A tryptophan on a short helix marks this site on a DUF2171 domain-containing protein from Methylophilus. Nearby lie a patch of aliphatic side chains and a loop with an aspartate beside an arginine.

The target sequence is: MPVVCSQGGQFATVDHLEGTDCIKLNKDSNGQHHYIPTSWVISTENGEVVVDRPGDEAMKNWSLTPIH

The starting binder, an antibody Fv, is: VH: EVQLVESGGGLVQPGRSLRLSCTASGFTFTDYFISWVRQAPGKGLEWVAEIKSKGRGDHTEYAESVKGRFTISRDDSKSIVYLQMNSLRTEDTALYYCTRLGNILYPETLKLFYAFDVWGKGTTVTVSS VL: DIQMTQSPSSVSASVGDRVTITCRASQSIGDRLNWYQQKPGKAPKLLIYAASSLQSGVPSRFSGSGSGTDFTLTISSLQPEDFASYFCQQNKKLPWTFGGGTKVEME

The two are predicted to dock like this:
């Protein structure tokens, strides 16, 4: 499932959920998995995970370890 | 550990003001909606006010019973939510809980659900002549 | 506003009993229903979200069912620690509203 920023651009895809409050993202171009909290999510109804911030802000604040 | 701690409750006369504080710890405060929910003695739960996360522009919502009298605000640098309560009435007497509205994704469908997943112990407000 | 009507307001039961609590919404809320437990002198605790999904750490004797307007919380075999008040809450739309509560007390 695509992960889309508040401006509409895709910046990741979902690998799976880590519990009920953390999303593990598929590997980026550096082979790294990142994690974002579900608290960023504003909608999943259109086949996309839409987050509440611009993609560059998301990628500055995402984690290399699960966020709990 | 994830915690919310309320303070600022007390005994006040009708028509007076009081400010409640809720200090958050153990989670990324700026990412979460925070609500106040109150419980009058021997009564059920009543949602009072909510402030949205920074990503949602800190928008506020109020129950009709408090609109115009109560103001919810947040200080993200201190991880504190405030409830300013003006023109207090005897029917505002309650235990006031600070609570976090969590975003829960259902694993198989990624369907988004909301729930009050963290609660403080509450702070008591008594409005009496 | 969506009104939530809970019944019964109280139930007397013994350890081991099956307890059923119902909650009705004044309009369809789909599966947007949460259940909370509140023990005397304590804050509420989330039990069930999405009508039927158990929160982490909640015993499997608790189950939720229903969709639309009619919802049920069931405790399959009441334990001593389950004597408490239970509240449903809709999360379909603001203002968030709770049922009036059901007090489960020892017979």
């Amino acid at each position: 499932m695509p992960v889309v920023c508040s401006q509409g651009g895709q910046f990741a895809t979902v690998d799976h959920l880590e519990g009920t409050d953390c999303i593990k993202l598929n590997k980026d171009s550096n082979g790294q998995h990142h994690y974002i909290p579900t608290s960023w999510v504003i909608s999943t109804e259109n086949g996309e995970v839409v987050v509440d911030r611009p993609g560059d802000e998301a990628m500055k604040n995402w984690s290399l370890t699960p966020i709990h | 550990e994830v915690q919310l701690v309320e303070s600022g409750g007390g005994l006040v006369q009708p028509g007076r003001s009081l400010r409640l504080s809720c200090t958050a710890s153990g989670f990324t405060f700026t990412d979460y909606f925070i609500s106040w929910v109150r419980q009058a003695p021997g009564k059920g739960l009543e949602w009072v006010a909510e402030i949205k996360s920074k990503g949602r522009g800190d928008h506020t919502e109020y129950a009709e019973s408090v609109k115009g009298r109560f103001t919810i605000s947040r200080d993200d640098s201190k991880s504190i939510v405030y409830l300013q309560m003006n023109s207090l009435r005897t029917e505002d007497t309650a235990l006031y809980y600070c609570t976090r509205l969590g975003n829960i994704l259902y694993p198989e469908t990624l369907k988004l659900f909301y729930a009050f997943d963290v609660w403080g112990k509450g702070t008591t407000v008594t409005v009496s002549s | 506003d969506i009104q939530m009507t809970q019944s019964p307001s109280s139930v007397s039961a013994s350890v081991g009993d099956r307890v059923t609590i119902t909650c009705r919404a004044s309009q369809s809320i789909g599966d947007r229903l949460n259940w909370y437990q509140q023990k005397p002198g304590k804050a509420p605790k989330l039990l069930i979200y999405a009508a039927s999904s158990l929160q982490s750490g909640v015993p499997s004797r608790f189950s939720g069912s229903g969709s639309g307007t009619d919802f049920t919380l069931t405790i399959s075999s009441l334990q001593p620690e389950d004597f408490a008040s239970y509240f449903c809450q809709q999360n379909k739309k603001l203002p968030w509203t709770f049922g009036g509560g059901t007090k489960v007390e020892m017979e």

All structures and effects described here are computed predictions, plausible but never measured. Numbering is sequential along each chain; binder residues are labelled heavy, since the light chain lies outside the interface, and unlabelled residues are the target's.

At the start, heavy Asp31 hydrogen-bonds to that tryptophan, Trp40, and pairs with Arg53, while heavy Arg56 forms a salt bridge with Asp52. CDR-H3 spreads heavy Leu105, Pro107, Leu110 and Leu112 over the aliphatic patch. Each mutant is compared with its parent, the best design so far.

After heavy Tyr32→His/Ser53→Asp, the binder is predicted to hold the target more loosely than the parent does. In the parent, heavy Tyr32 of CDR-H1 rests against Ser39, and heavy Ser53 of CDR-H2 grazes Asp52. A carboxylate beside Asp52 may be repelled, but the mutant cannot be placed reliably, and either substitution could be responsible.

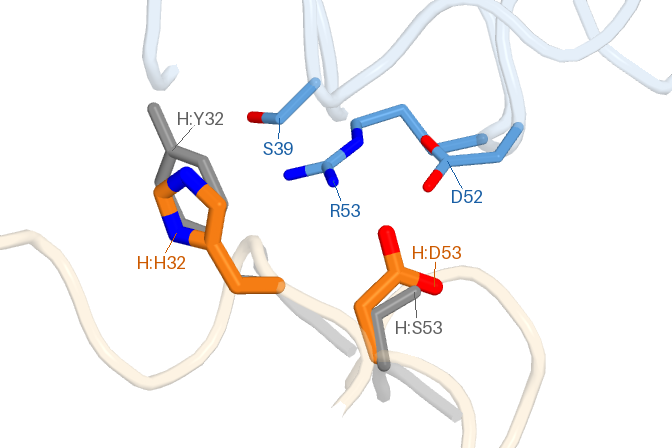
Heavy Tyr32→His/Ser53→Asp, with old side chains gray, new ones orange, and target Ser39, Asp52 and Arg53 blue. The close-ups each come from a single predicted structure, whose polar contacts are dashed; the text follows the consensus of the predictions, so the two can differ.

Heavy Asn103→Ile/Tyr106→Phe, in CDR-H3, is computed to bind more weakly than the parent. Heavy Asn103 hydrogen-bonds to the backbone of Thr38 and Val41, whereas heavy Tyr106 only brushes Leu17. An isoleucine side chain cannot make those bonds, though without a dependable structure this explanation stays tentative.

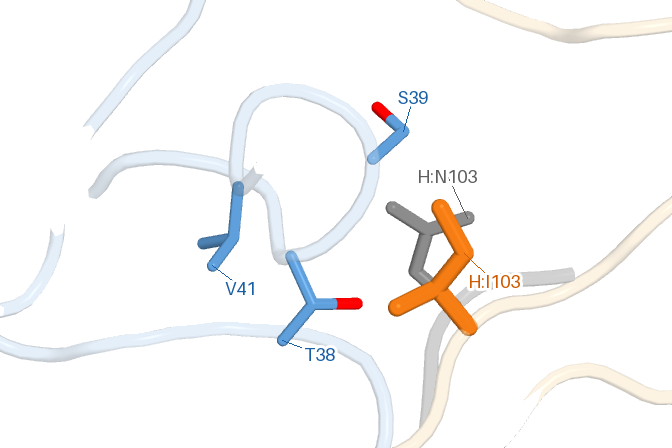
Heavy Asn103→Ile, overlaid on the parent's pose, near Thr38, Ser39 and Val41.

Against the target, the heavy Leu112→Met form is expected to perform on a par with the parent. Methionine keeps leucine's packing with Val41 and Ile42 and reaches Ser43, while heavy Asn103 slips off Ser39 and heavy Leu105 off Val41. Gains and losses seem to cancel, and the starting design remains the parent.

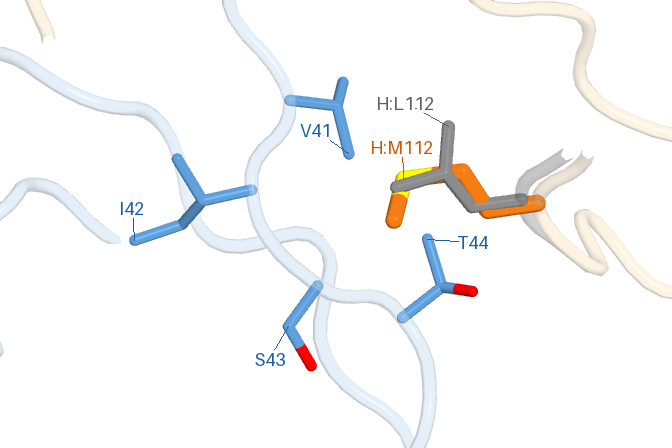
Heavy Leu112→Met beside Val41, Ile42, Ser43 and Thr44.

According to the model, heavy Tyr32→Thr/Asn103→His greatly increases binding. Heavy Thr32 makes no stable contact. Heavy His103 keeps its main-chain hydrogen bond to Thr38 and its packing with Thr38 and Ser39, but lacks asparagine's bonds to the target backbone. Heavy Asp31 and heavy Arg56 gain hydrogen bonds with Ser39, the former also reaching Pro37, while heavy Leu112 leaves Ile42. The loops may settle better around the helix, though neither substitution can be credited alone. This mutant becomes the parent.

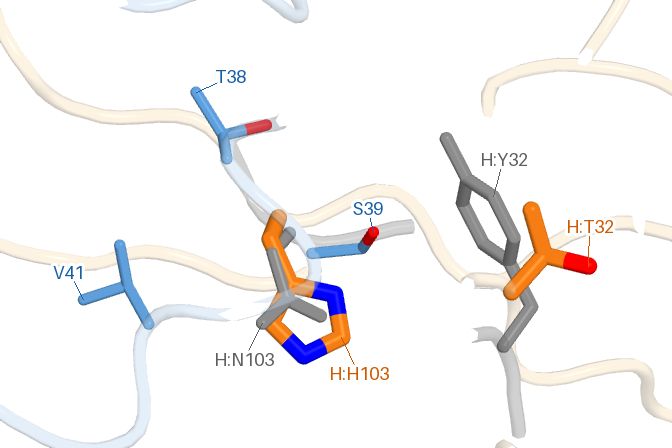
Heavy Tyr32→Thr/Asn103→His with Thr38, Ser39 and Val41.

After heavy Leu112→His, the modelled grip is far looser than the parent's. Leucine lies against Val41, and the mutant has no trustworthy placement. A polar ring probably suits this greasy surface poorly.

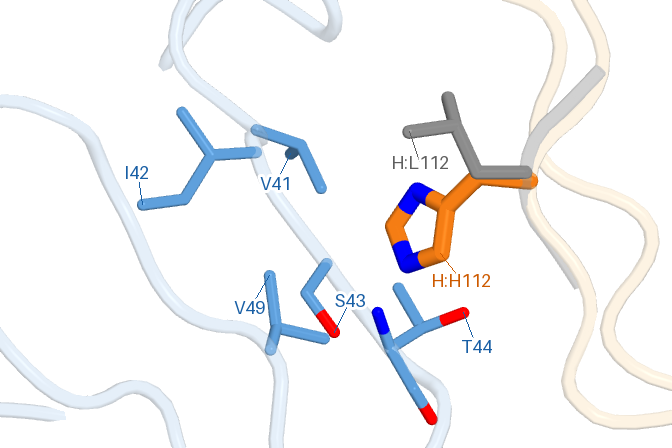
Heavy Leu112→His, overlaid on the parent's pose, near Val41, Ile42 and Val49.

Heavy Leu105→Met/Leu110→Ile is predicted to bind more weakly than the parent. Heavy Met105 still covers Leu17, Ile23, Thr38 and Val41, and adds a main-chain hydrogen bond with Thr20. Heavy Ile110 keeps Met1 but loses Val14 and Leu17. That lost packing is the likelier cause, although the substitutions are not separated here.

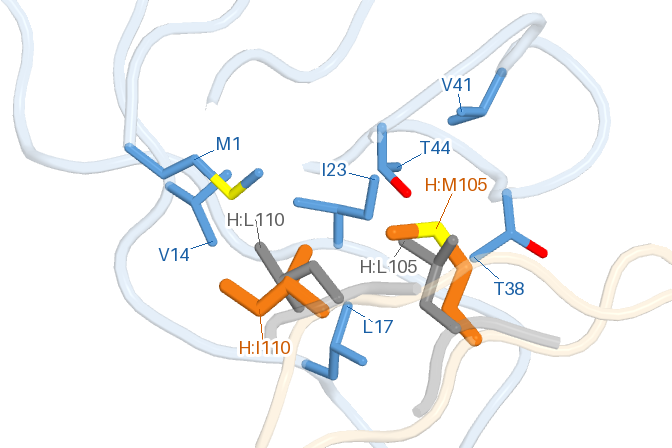
Heavy Leu105→Met/Leu110→Ile among Met1, Val14, Leu17, Ile23 and Thr38.

The heavy Leu112→Ala form performs far worse than the parent in the prediction. Its bound arrangement is uncertain, but a methyl group is unlikely to replace leucine's contact with Val41. Taken with methionine and histidine, this suggests that the position needs both bulk and nonpolar character.

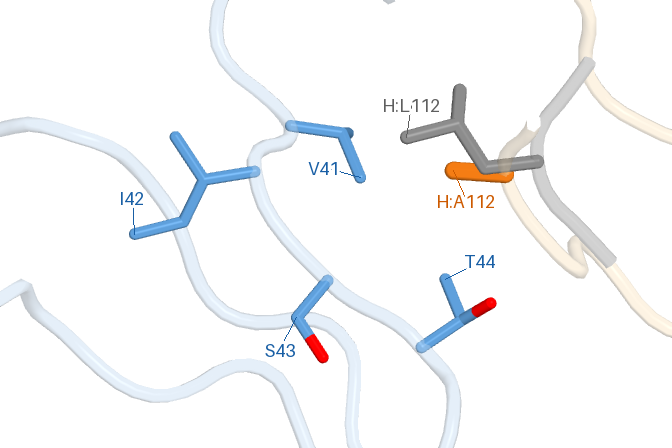
Heavy Leu112→Ala facing Val41, Ile42, Ser43 and Thr44.

In the model, heavy Gly55→Phe increases binding. This CDR-H2 glycine hardly reaches Asp52 and Arg53, whereas phenylalanine lies against both and against Glu57. Charged side chains have methylene groups on which a ring can rest, and this added surface probably explains the gain. Elsewhere, heavy Ile104 and the backbone of heavy Leu105 engage Thr20, while heavy Leu105 releases Val41 and heavy Asp31 releases Pro37. The substitution is carried forward.

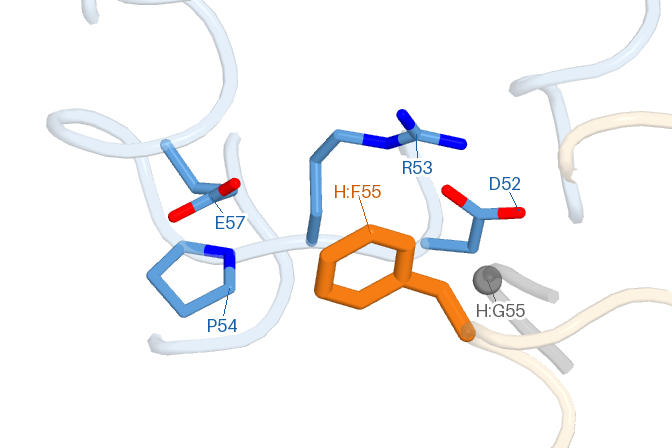
Heavy Gly55→Phe with Asp52, Arg53, Pro54 and Glu57.

After heavy Leu110→Thr, the binder is expected to hold on more loosely than the parent. The main-chain hydrogen bond to Thr44 and the contact with Met1 survive, but Val14 and Leu17 are lost, just as with isoleucine. Both side chains branch at the beta carbon and apparently cannot span the patch.

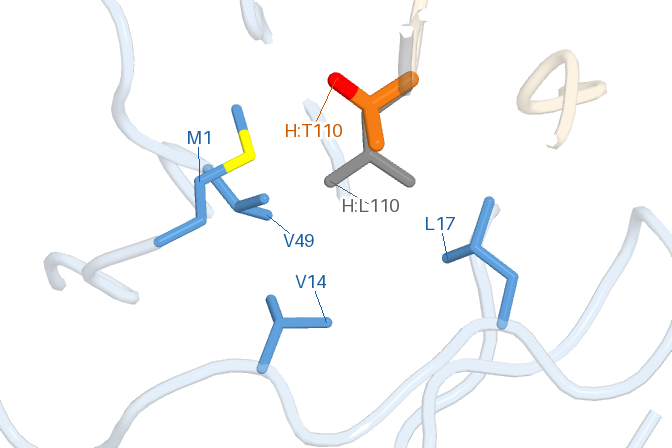
Heavy Leu110→Thr near Met1, Val14, Leu17 and Val49.

Heavy Tyr106→Leu/Leu110→Phe is computed to bind more strongly than the parent. Heavy Leu106 only skims Leu17, as tyrosine does, and heavy Phe110 retains Met1, Val14, Leu17 and the bond to Thr44. The ring may fill the patch more fully, but the unchanged contacts do not explain the gain or assign it to either substitution. Both pass into the new parent.

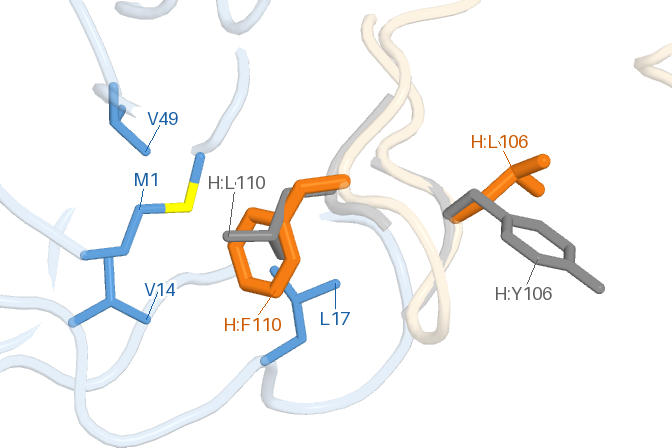
Heavy Tyr106→Leu/Leu110→Phe with Met1, Val14, Leu17 and Val49.

Against the target, the heavy Thr28→Ile/Leu105→Ile form is predicted to do about as well as the parent. Heavy position 28, in CDR-H1, has no lasting contact with either side chain. Heavy Ile105 trades Ile23 for Val41 while keeping Leu17, Thr38 and the bond with Thr20. The parent stays.

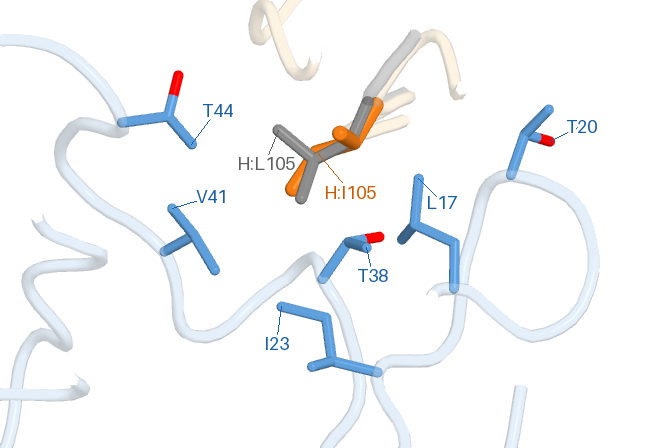
Heavy Leu105→Ile among Leu17, Thr20, Ile23, Thr38 and Val41.

According to the model, heavy Phe55→Asp decreases binding. Aspartate forms a salt bridge with Arg53, but gives up the ring's packing with Asp52 and Glu57 and brings its negative charge close to Asp52. On a surface of mixed charge, a new ion pair may not repay such costs.

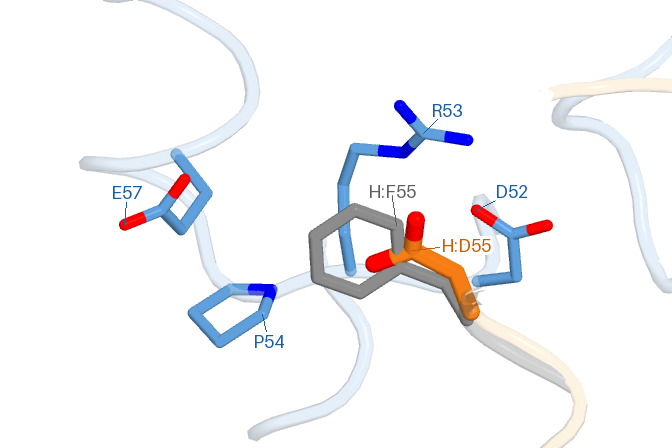
Heavy Phe55→Asp beside Asp52, Arg53, Pro54 and Glu57.

After heavy Leu105→Ile alone, the predicted hold is about as tight as the parent's. The exchange of Ile23 for Val41 recurs, and heavy Phe110 gains packing with Thr44. The two isomers seem interchangeable here, and leucine is retained.

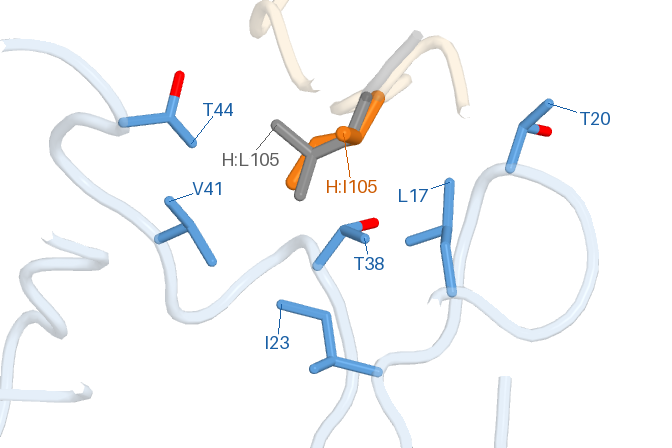
Heavy Leu105→Ile with Leu17, Ile23, Val41 and Thr44.

Heavy Ser53→Lys/Arg56→Tyr is computed to bind far more weakly than the parent. Heavy Arg56 hydrogen-bonds to the backbone of Ser39 and Val41, pairs with Asp52 and leans on Ile42; tyrosine keeps only Ile42. Heavy Lys53 takes over the links to Asp52 and Ser39, yet heavy Asp31 now sits near the like charge of Asp52, and CDR-H3 loses its hold on Thr20. Supplying the positive charge from another position appears insufficient.

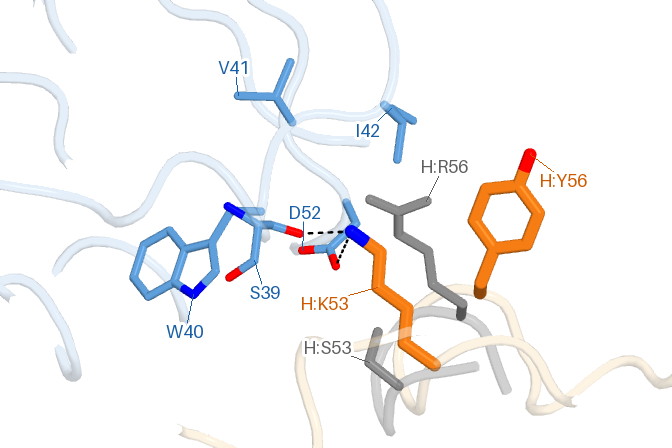
Heavy Ser53→Lys/Arg56→Tyr near Ser39, Val41, Ile42 and Asp52.

The heavy Phe55→Leu/Arg56→Ser form is expected to perform far worse than the parent. Heavy Leu55 touches only Arg53, and heavy Ser56 scarcely reaches Asp52, leaving arginine's salt bridge and hydrogen bonds unmade. The Thr20 contacts vanish again, and new hydrogen bonds from heavy Thr28 to His68 and heavy His103 to Val41 apparently do not compensate. Both substitutions may contribute.

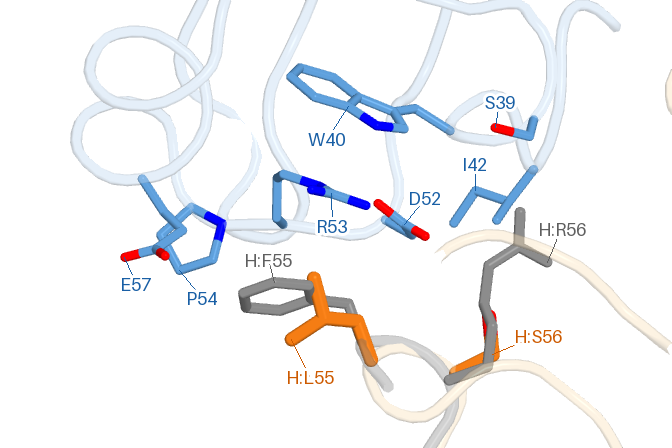
Heavy Phe55→Leu/Arg56→Ser with Ser39, Ile42, Asp52, Arg53 and Glu57.

The best design of the series carries heavy Tyr32→Thr/Gly55→Phe/Asn103→His/Tyr106→Leu/Leu110→Phe and is predicted to bind far better than the start.

Its sequence is: VH: EVQLVESGGGLVQPGRSLRLSCTASGFTFTDTFISWVRQAPGKGLEWVAEIKSKFRGDHTEYAESVKGRFTISRDDSKSIVYLQMNSLRTEDTALYYCTRLGHILLPETFKLFYAFDVWGKGTTVTVSS VL: DIQMTQSPSSVSASVGDRVTITCRASQSIGDRLNWYQQKPGKAPKLLIYAASSLQSGVPSRFSGSGSGTDFTLTISSLQPEDFASYFCQQNKKLPWTFGGGTKVEME

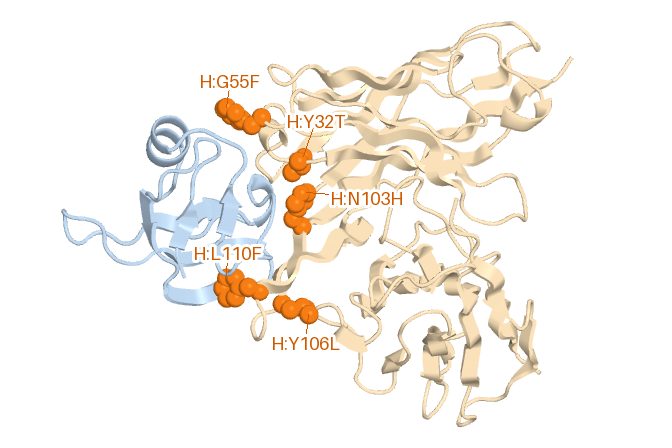
The whole final complex, with the target pale blue, the binder pale orange, and side chains that differ from the start as orange spheres.

Over this target's aliphatic patch, the predictions favor large nonpolar side chains: leucine or methionine at heavy 112 against Val41, leucine or isoleucine at heavy 105 against Leu17 and Thr38, and a residue at heavy 110 that spans Met1, Val14 and Leu17. Phenylalanine does best there, in company with heavy Leu106. At the helix they favor heavy His103 together with heavy Thr32, with heavy Asp31, never varied, engaging Trp40 and Arg53.

By the charged loop, they favor an aromatic ring at heavy 55 and arginine at heavy 56, which links Asp52 to the target backbone, although that arginine is only ever replaced alongside another substitution. They disfavor small or polar residues at heavy 112, beta-branched ones at heavy 110, and new negative charge near Asp52.